Our target was a DUF4440 domain-containing protein from Heligmosomidae, possibly just one domain of it, and our binder was a 68-residue minibinder. Every structure and effect on binding here was a computational call, with nothing measured.

Target sequence: METFYSSGNIDKLIEYYHPDAVSVDKGRNIAYGIQGIKQMYSKYFGAYGPTKFEVTDEKYQGTEDYLVLHCRCKMESKIQGAEDVRIVSIWKKHDGKWLVYHEEYSDAT

Starting design: MSEETMKKLRRIVENYSELFLNAKSDEEREQLFEAAKEAIEENAESGDEVQIGFQIAYQLMGLFSYVQ

Predicted structure:
Amino acid sequence: METFYSSGNIDKLIEYYHPDAVSVDKGRNIAYGIQGIKQMYSKYFGAYGPTKFEVTDEKYQGTEDYLVLHCRCKMESKIQGAEDVRIVSIWKKHDGKWLVYHEEYSDAT
Amino acid sequence: MSEETMKKLRRIVENYSELFLNAKSDEEREQLFEAAKEAIEENAESGDEVQIGFQIAYQLMGLFSYVQ
């Protein structure tokens, strides 16, 4: 099956990441930089497959150059079932482009 | 950036992501993805909000929302 969301889509998503970004799955994994994060997303895509996301309790804070999101996310994966996580996302604006600088995921249960 | 607008954009993407999960062809998935991007552009109040909205769309629809 040719898919719209192959490795090419991961490459497009990762273009929005800062070269020094860190993504933390608390208690499970830490991904450093673009290559680490790309590998992490490839693993999660394979493990979770099609997944419905529902974000709640969003709180945005920021400045002209930084945006911080705290939220709760309900994930409904056809493979893994239901999970509840808390997310922290930090974007940093550089030369007119917003790049993900930090992500953290933790169990919400 | 407006918190009200960012919440609105995320809801838009989540709604398109659900349709995307139920799509029956890659052509339909691509059409839904483009429609989500158009909806983001129509509802965002700045280029900054569009950029973040597109990132949300790629994450929800690009990485985790379809079967290979």

The binder lay against the target mainly through two helices. Helix 1 followed the target's stretch from P50 to Y60, forming salt bridges with K52 and E58. Helix 3 ran across a largely aromatic surface, from the target's W98 and W91 past Y16 to Y41, F45 and F53. A script chose the mutations, always applying them to the best design so far.

## Mutant 1: M6→G

We began with M6→G in the binder's helix 1, and the predicted effect on affinity was severely detrimental. Methionine had rested against the target's Y60, which glycine scarcely reached. The binder's E3 also lost its hydrogen bond to that tyrosine's backbone. Removing the side chain probably left this end of the helix poorly anchored.

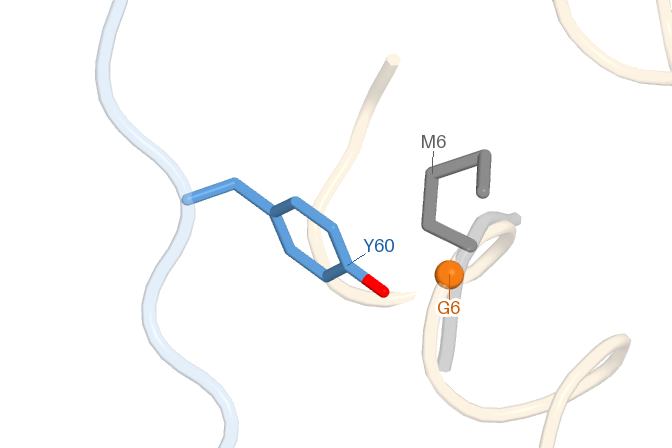
M6→G beside the target's Y60, with the old side chain gray, the new one orange and target residues blue, as in all the close-ups. The close-ups each come from a single predicted structure, whose polar contacts are dashed; the description keeps to bonds found in a majority of the models.

## Mutant 2: R10→H

For R10→H, one turn along, predicted affinity came out about level. Arginine had leaned on the target's V55. Histidine instead met the target's E58 and Y60, hydrogen-bonding to the latter. One set of contacts apparently made up for the other, and we kept the starting design.

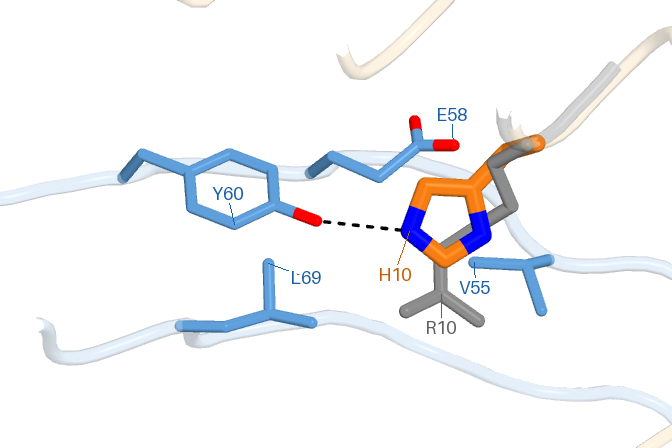
R10→H with the target's V55, E58, Y60 and L69.

## Mutant 3: Q55→H and Q59→E

Following Q55→H and Q59→E in helix 3, the target was predicted to be bound less well than by the best design so far. Histidine touched more of the target, including L13, Y17 and V100, but lacked glutamine's hydrogen bond to W91. Glutamate kept the bond to the target's Y41 while bringing negative charge near its E103. Either cost could have been responsible.

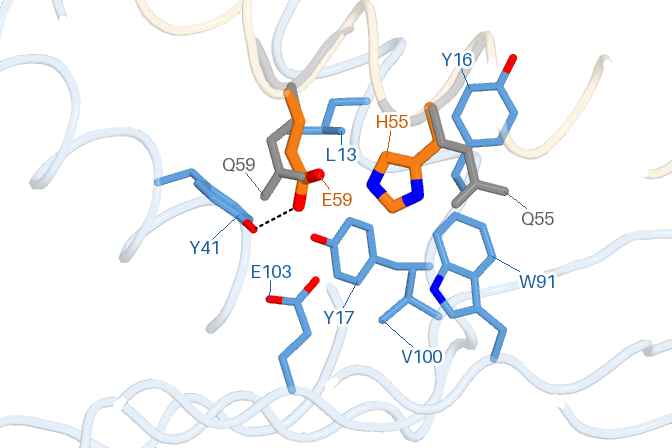
Q55→H and Q59→E among the target's L13, Y16, Y17, Y41, W91, V100 and E103.

## Mutant 4: F20→A and A35→E

Computationally, the binder carrying F20→A and A35→E bound better than the best design so far, and took its place. In helix 1, alanine gave up phenylalanine's contact with the target's Y5. Position 35, in helix 2, had no lasting target contact before or after. Elsewhere, the binder's R10 gained a hydrogen bond to the target's Y60. These contacts offered no clear explanation, and both mutations went forward together.

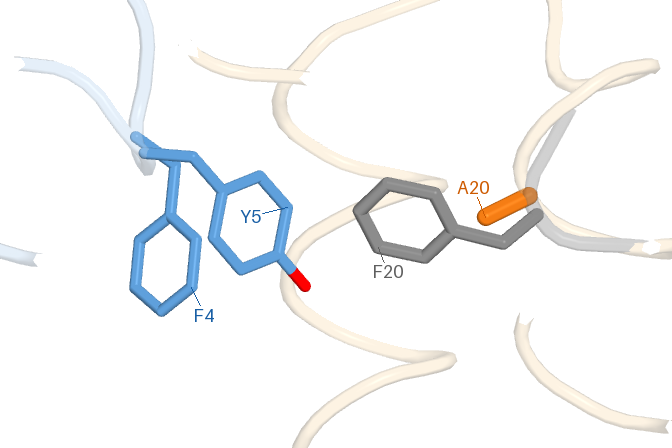
F20→A near the target's F4 and Y5.

## Mutant 5: M6→L

The M6→L mutant, set against that new design, was a stronger predicted binder. Leucine preserved methionine's contact with the target's Y60 and also reached its L67. Taken with the glycine result, this suggested that the spot rewarded a well-fitting hydrophobic side chain. L6 joined A20 and E35 in the best design so far.

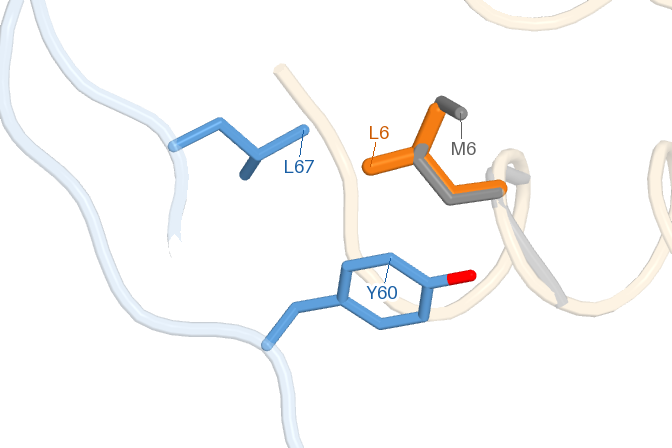
M6→L with the target's Y60 and L67.

## Mutant 6: G62→Q

Next the binder was altered by G62→Q, and its modelled grip loosened sharply. In helix 3, glycine's backbone had hydrogen-bonded to the target's N9. Glutamine pressed against N9 without that bond, and the binder's L6 and I52 lost touch with the target's L67. A side chain here may have obstructed the close approach that glycine allowed.

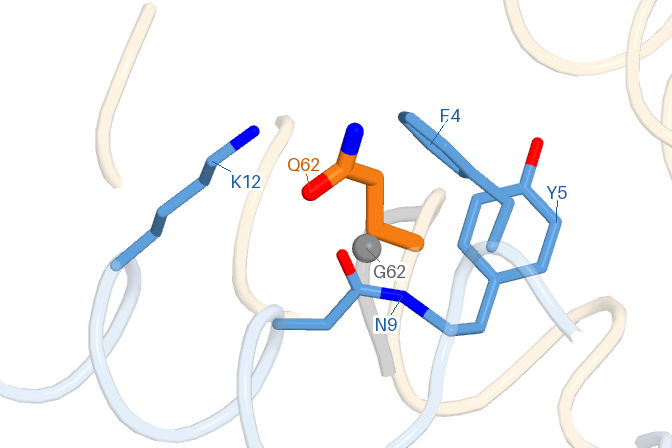
G62→Q with the target's F4, Y5, N9 and K12.

## Mutant 7: Q51→L and F54→L

The computed effect of Q51→L and F54→L, both in helix 3, was a large loss of affinity. Glutamine had hydrogen-bonded to the backbone of the target's G96 and W98, and phenylalanine had lain against its Y16. The mutant could not be placed reliably, so its contacts were unknown. A leucine side chain cannot form those hydrogen bonds, but either mutation might have contributed.

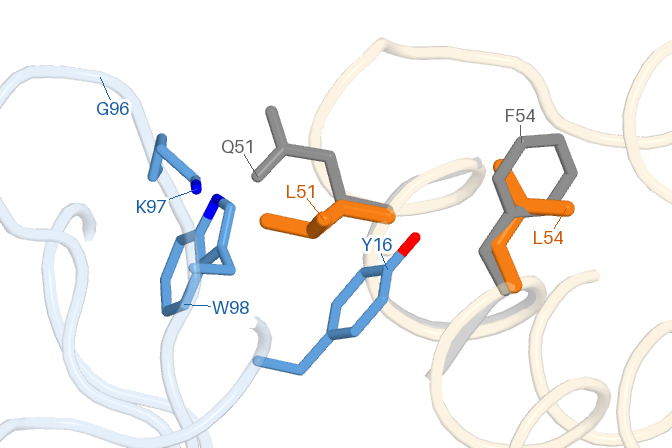
Q51→L and F54→L, overlaid on the earlier design's pose, with the target's Y16, G96, K97 and W98.

## Mutant 8: Q55→K and L63→K

With Q55→K and L63→K, predicted affinity went far down. The binder's K55 made a salt bridge with the target's E103 but, like histidine earlier, lost the hydrogen bond to W91. Its K63 put a charge against the target's F45 and F53, where leucine had sat against Y41 and F45. Placing a charge among aromatic rings was plausibly costly, though the two effects could not be separated.

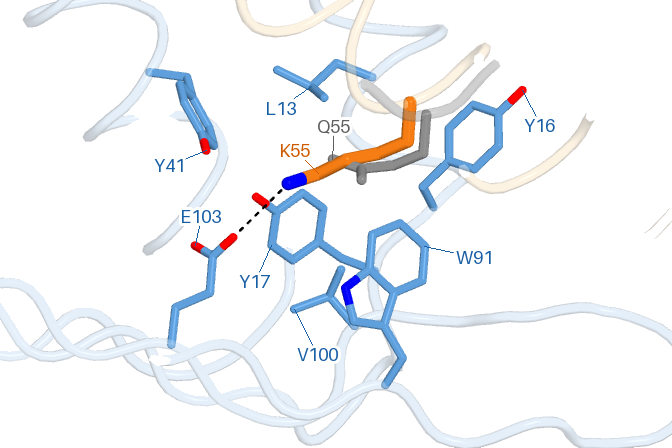
Q55→K among the target's L13, Y16, Y17, Y41, W91, V100 and E103.

## Mutant 9: Y58→N and L63→E

After Y58→N and L63→E, again in helix 3, we expected much weaker binding than from the best design so far. Tyrosine had spanned the target's K12, L13 and Y16, whereas asparagine reached only Y16. Glutamate abandoned leucine's aromatic partners and just grazed the target's N9. Both mutations removed hydrophobic packing, a likely reason for the drop.

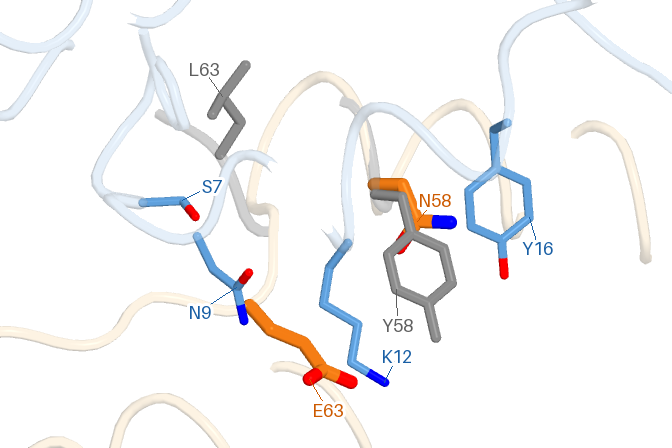
L63→E and Y58→N, with the old binder overlaid on the new pose, near the target's S7, N9, K12 and Y16.

## Mutant 10: K7→I

Back in helix 1, the binder carrying K7→I bound comparably to the best design so far, by computation. Isoleucine lay against the target's E58 and Y60 just as lysine had, suggesting that lysine's charge was dispensable. We kept K7.

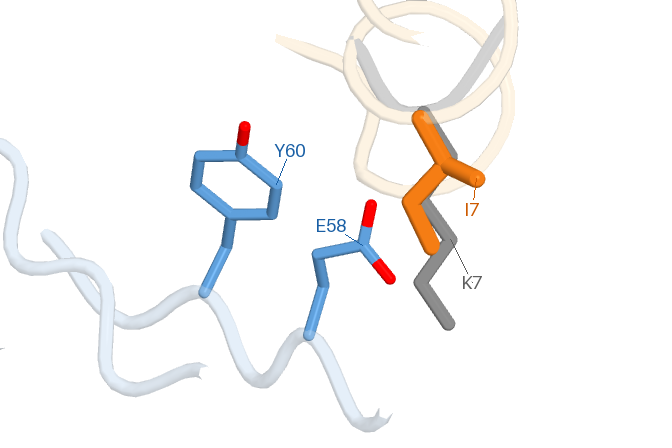
K7→I beside the target's E58 and Y60.

## Mutant 11: R10→V and R11→K

The mutant with R10→V and R11→K was a roughly equivalent predicted binder. Valine still touched the target's V55, but both arginines' salt bridges to E58 disappeared, as did the hydrogen bond from position 10 to Y60. The new lysine found no steady partner. Those polar contacts seemed to add little, and the best design so far stayed unchanged.

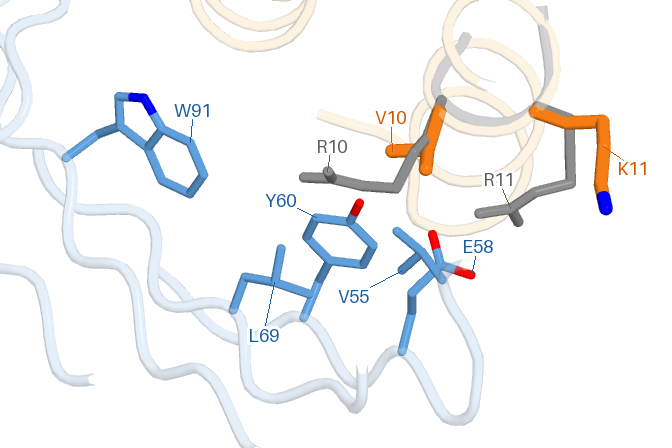
R10→V and R11→K with the target's V55, E58, Y60, L69 and W91.

## Mutant 12: Q51→K

Here the binder received Q51→K alone, and its predicted hold on the target weakened greatly. No trustworthy pose emerged. Glutamine's amide can both donate and accept hydrogen bonds, which suited the backbone of the target's G96 and W98, whereas lysine's amine can only donate. This single mutation suggested that the glutamine was an anchor.

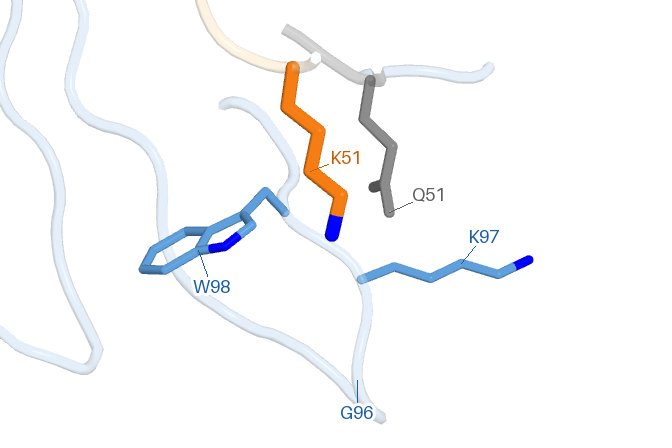
Q51→K near the target's G96, K97 and W98.

## Mutant 13: Q51→M and Y66→W

For Q51→M with Y66→W, the predicted effect on affinity was strongly harmful, and the pose again uncertain. Methionine resembles glutamine in size but lacks the amide, consistent with the other replacements at 51. In the binder's tail, Y66 had touched the target's F4; what tryptophan did there remained unknown.

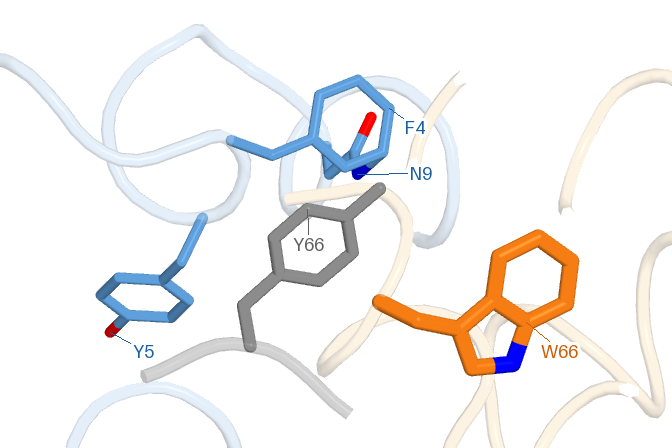
Y66→W, overlaid on the earlier design's pose, with the target's F4, Y5 and N9.

## Mutant 14: R10→N and Y58→K

With R10→N and Y58→K, computed affinity fell steeply, and there was no dependable pose to inspect. Position 10 had tolerated histidine and valine, so suspicion fell on losing the tyrosine ring that covered the target's K12, L13 and Y16. Still, neither mutation was tested alone.

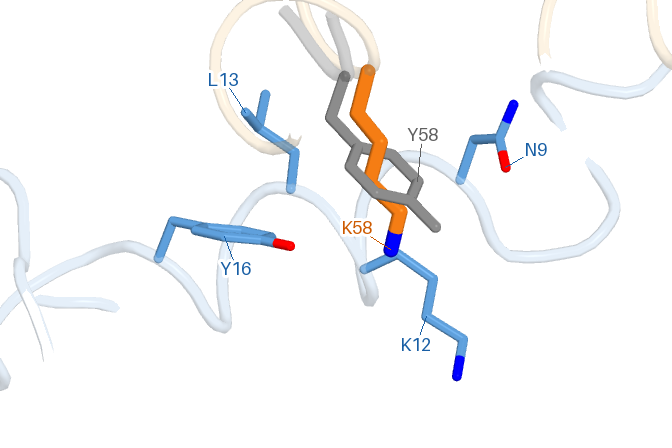
Y58→K, overlaid on the earlier design's pose, with the target's N9, K12, L13 and Y16.

## Mutant 15: F64→I

Following F64→I, at the end of helix 3, binding was predicted to be weaker. Phenylalanine had nestled among the target's Y44, F45, T51 and F53, with a backbone-to-backbone hydrogen bond to T51. Isoleucine lost that bond and only brushed the target's F45 and P50. The shorter, branched side chain presumably could not fill the space.

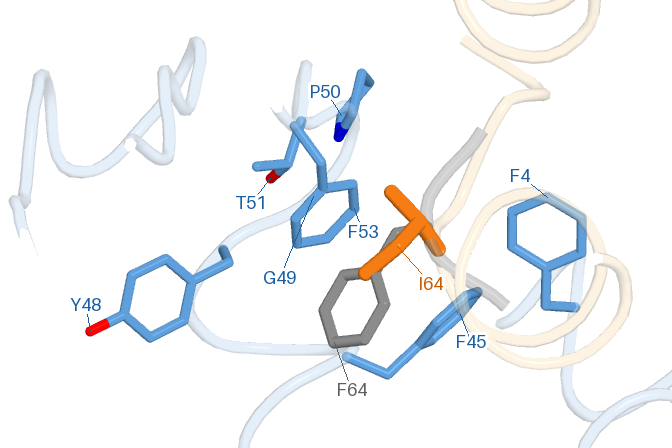
F64→I with the target's F4, F45, Y48, G49, P50, T51 and F53.

## Mutant 16: E14→S and Q68→R

In the calculations, the binder carrying E14→S and Q68→R bound less well than the best design so far. In helix 1, glutamate had hydrogen-bonded to the backbone of the target's V55, while the shorter serine only skimmed F53. At the binder's tip, arginine grazed the target's T3, where glutamine had made no steady contact. The lost hydrogen bond seemed the likelier cause.

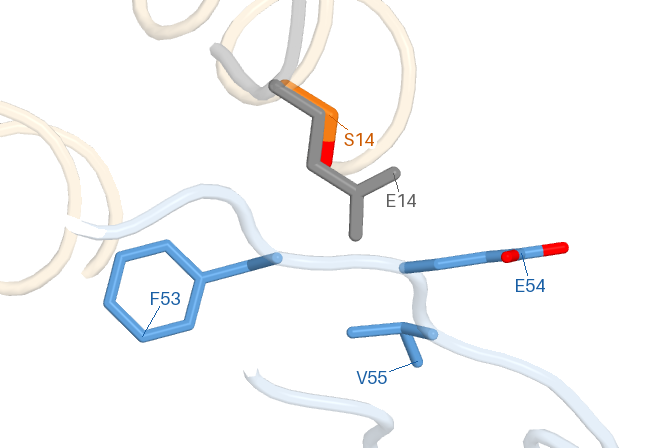
E14→S beside the target's F53, E54 and V55.

## Mutant 17: F33→L and G62→N

Set against the best design so far, the mutant with F33→L and G62→N was a weaker predicted binder. In helix 2, leucine lost phenylalanine's contact with the target's F4. Asparagine touched the target's N9 and F45 and hydrogen-bonded to N9's backbone, yet the binder's L6 slipped off the target's L67, as with glutamine at 62. Crowding, lost packing or both may have been at work.

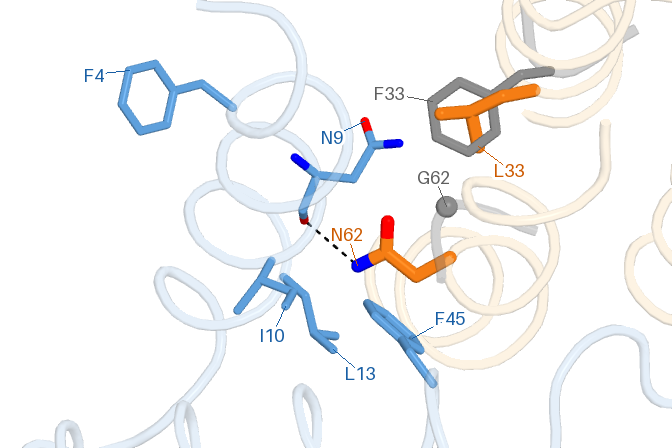
G62→N and F33→L with the target's F4, N9, I10, L13 and F45.

## What the predictions favored

The best design overall was mutant 5, carrying M6→L, F20→A and A35→E. It had a confidently modelled interface and was predicted to bind far better than the start.

Final design: MSEETLKKLRRIVENYSELALNAKSDEEREQLFEEAKEAIEENAESGDEVQIGFQIAYQLMGLFSYVQ

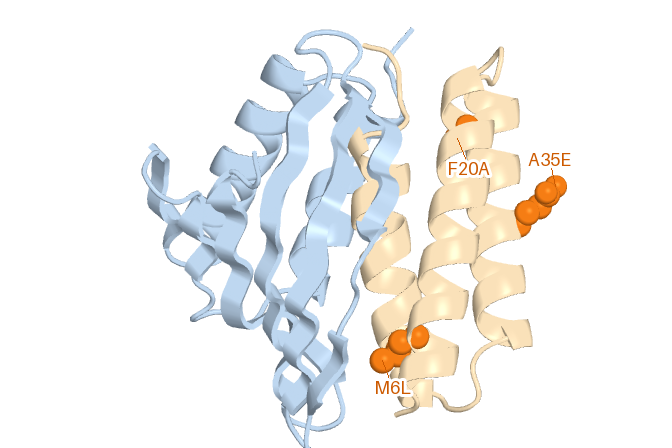
The whole final complex, with the target pale blue, the binder pale orange and the side chains that differ from the start as orange spheres.

So what did this target want? In the binder's helix 3, the predictions favored glutamine at 51 for the target's G96 and W98 backbone, glycine at 62 beside its N9, and phenylalanine at 64 among its aromatic rings. Paired mutations pointed more tentatively to Q55 for its hydrogen bond to the target's W91, an aromatic ring at 58 and a hydrophobic residue at 63.

In helix 1, they favored leucine at 6, against the target's Y60 and L67, and probably glutamate at 14, reaching its V55 backbone. Binder positions 7, 10 and 11 tolerated the changes tried there, apart from one unresolved pairing, and A20 and E35 were supported only as a pair.

The predictions argued against emptying position 6, adding bulk at 62 or replacing the amide at 51, and less firmly against charge at 63 or an acid near the target's E103. Extra contacts did not reliably make up for losing a well-placed hydrogen bond or a snug hydrophobic fit.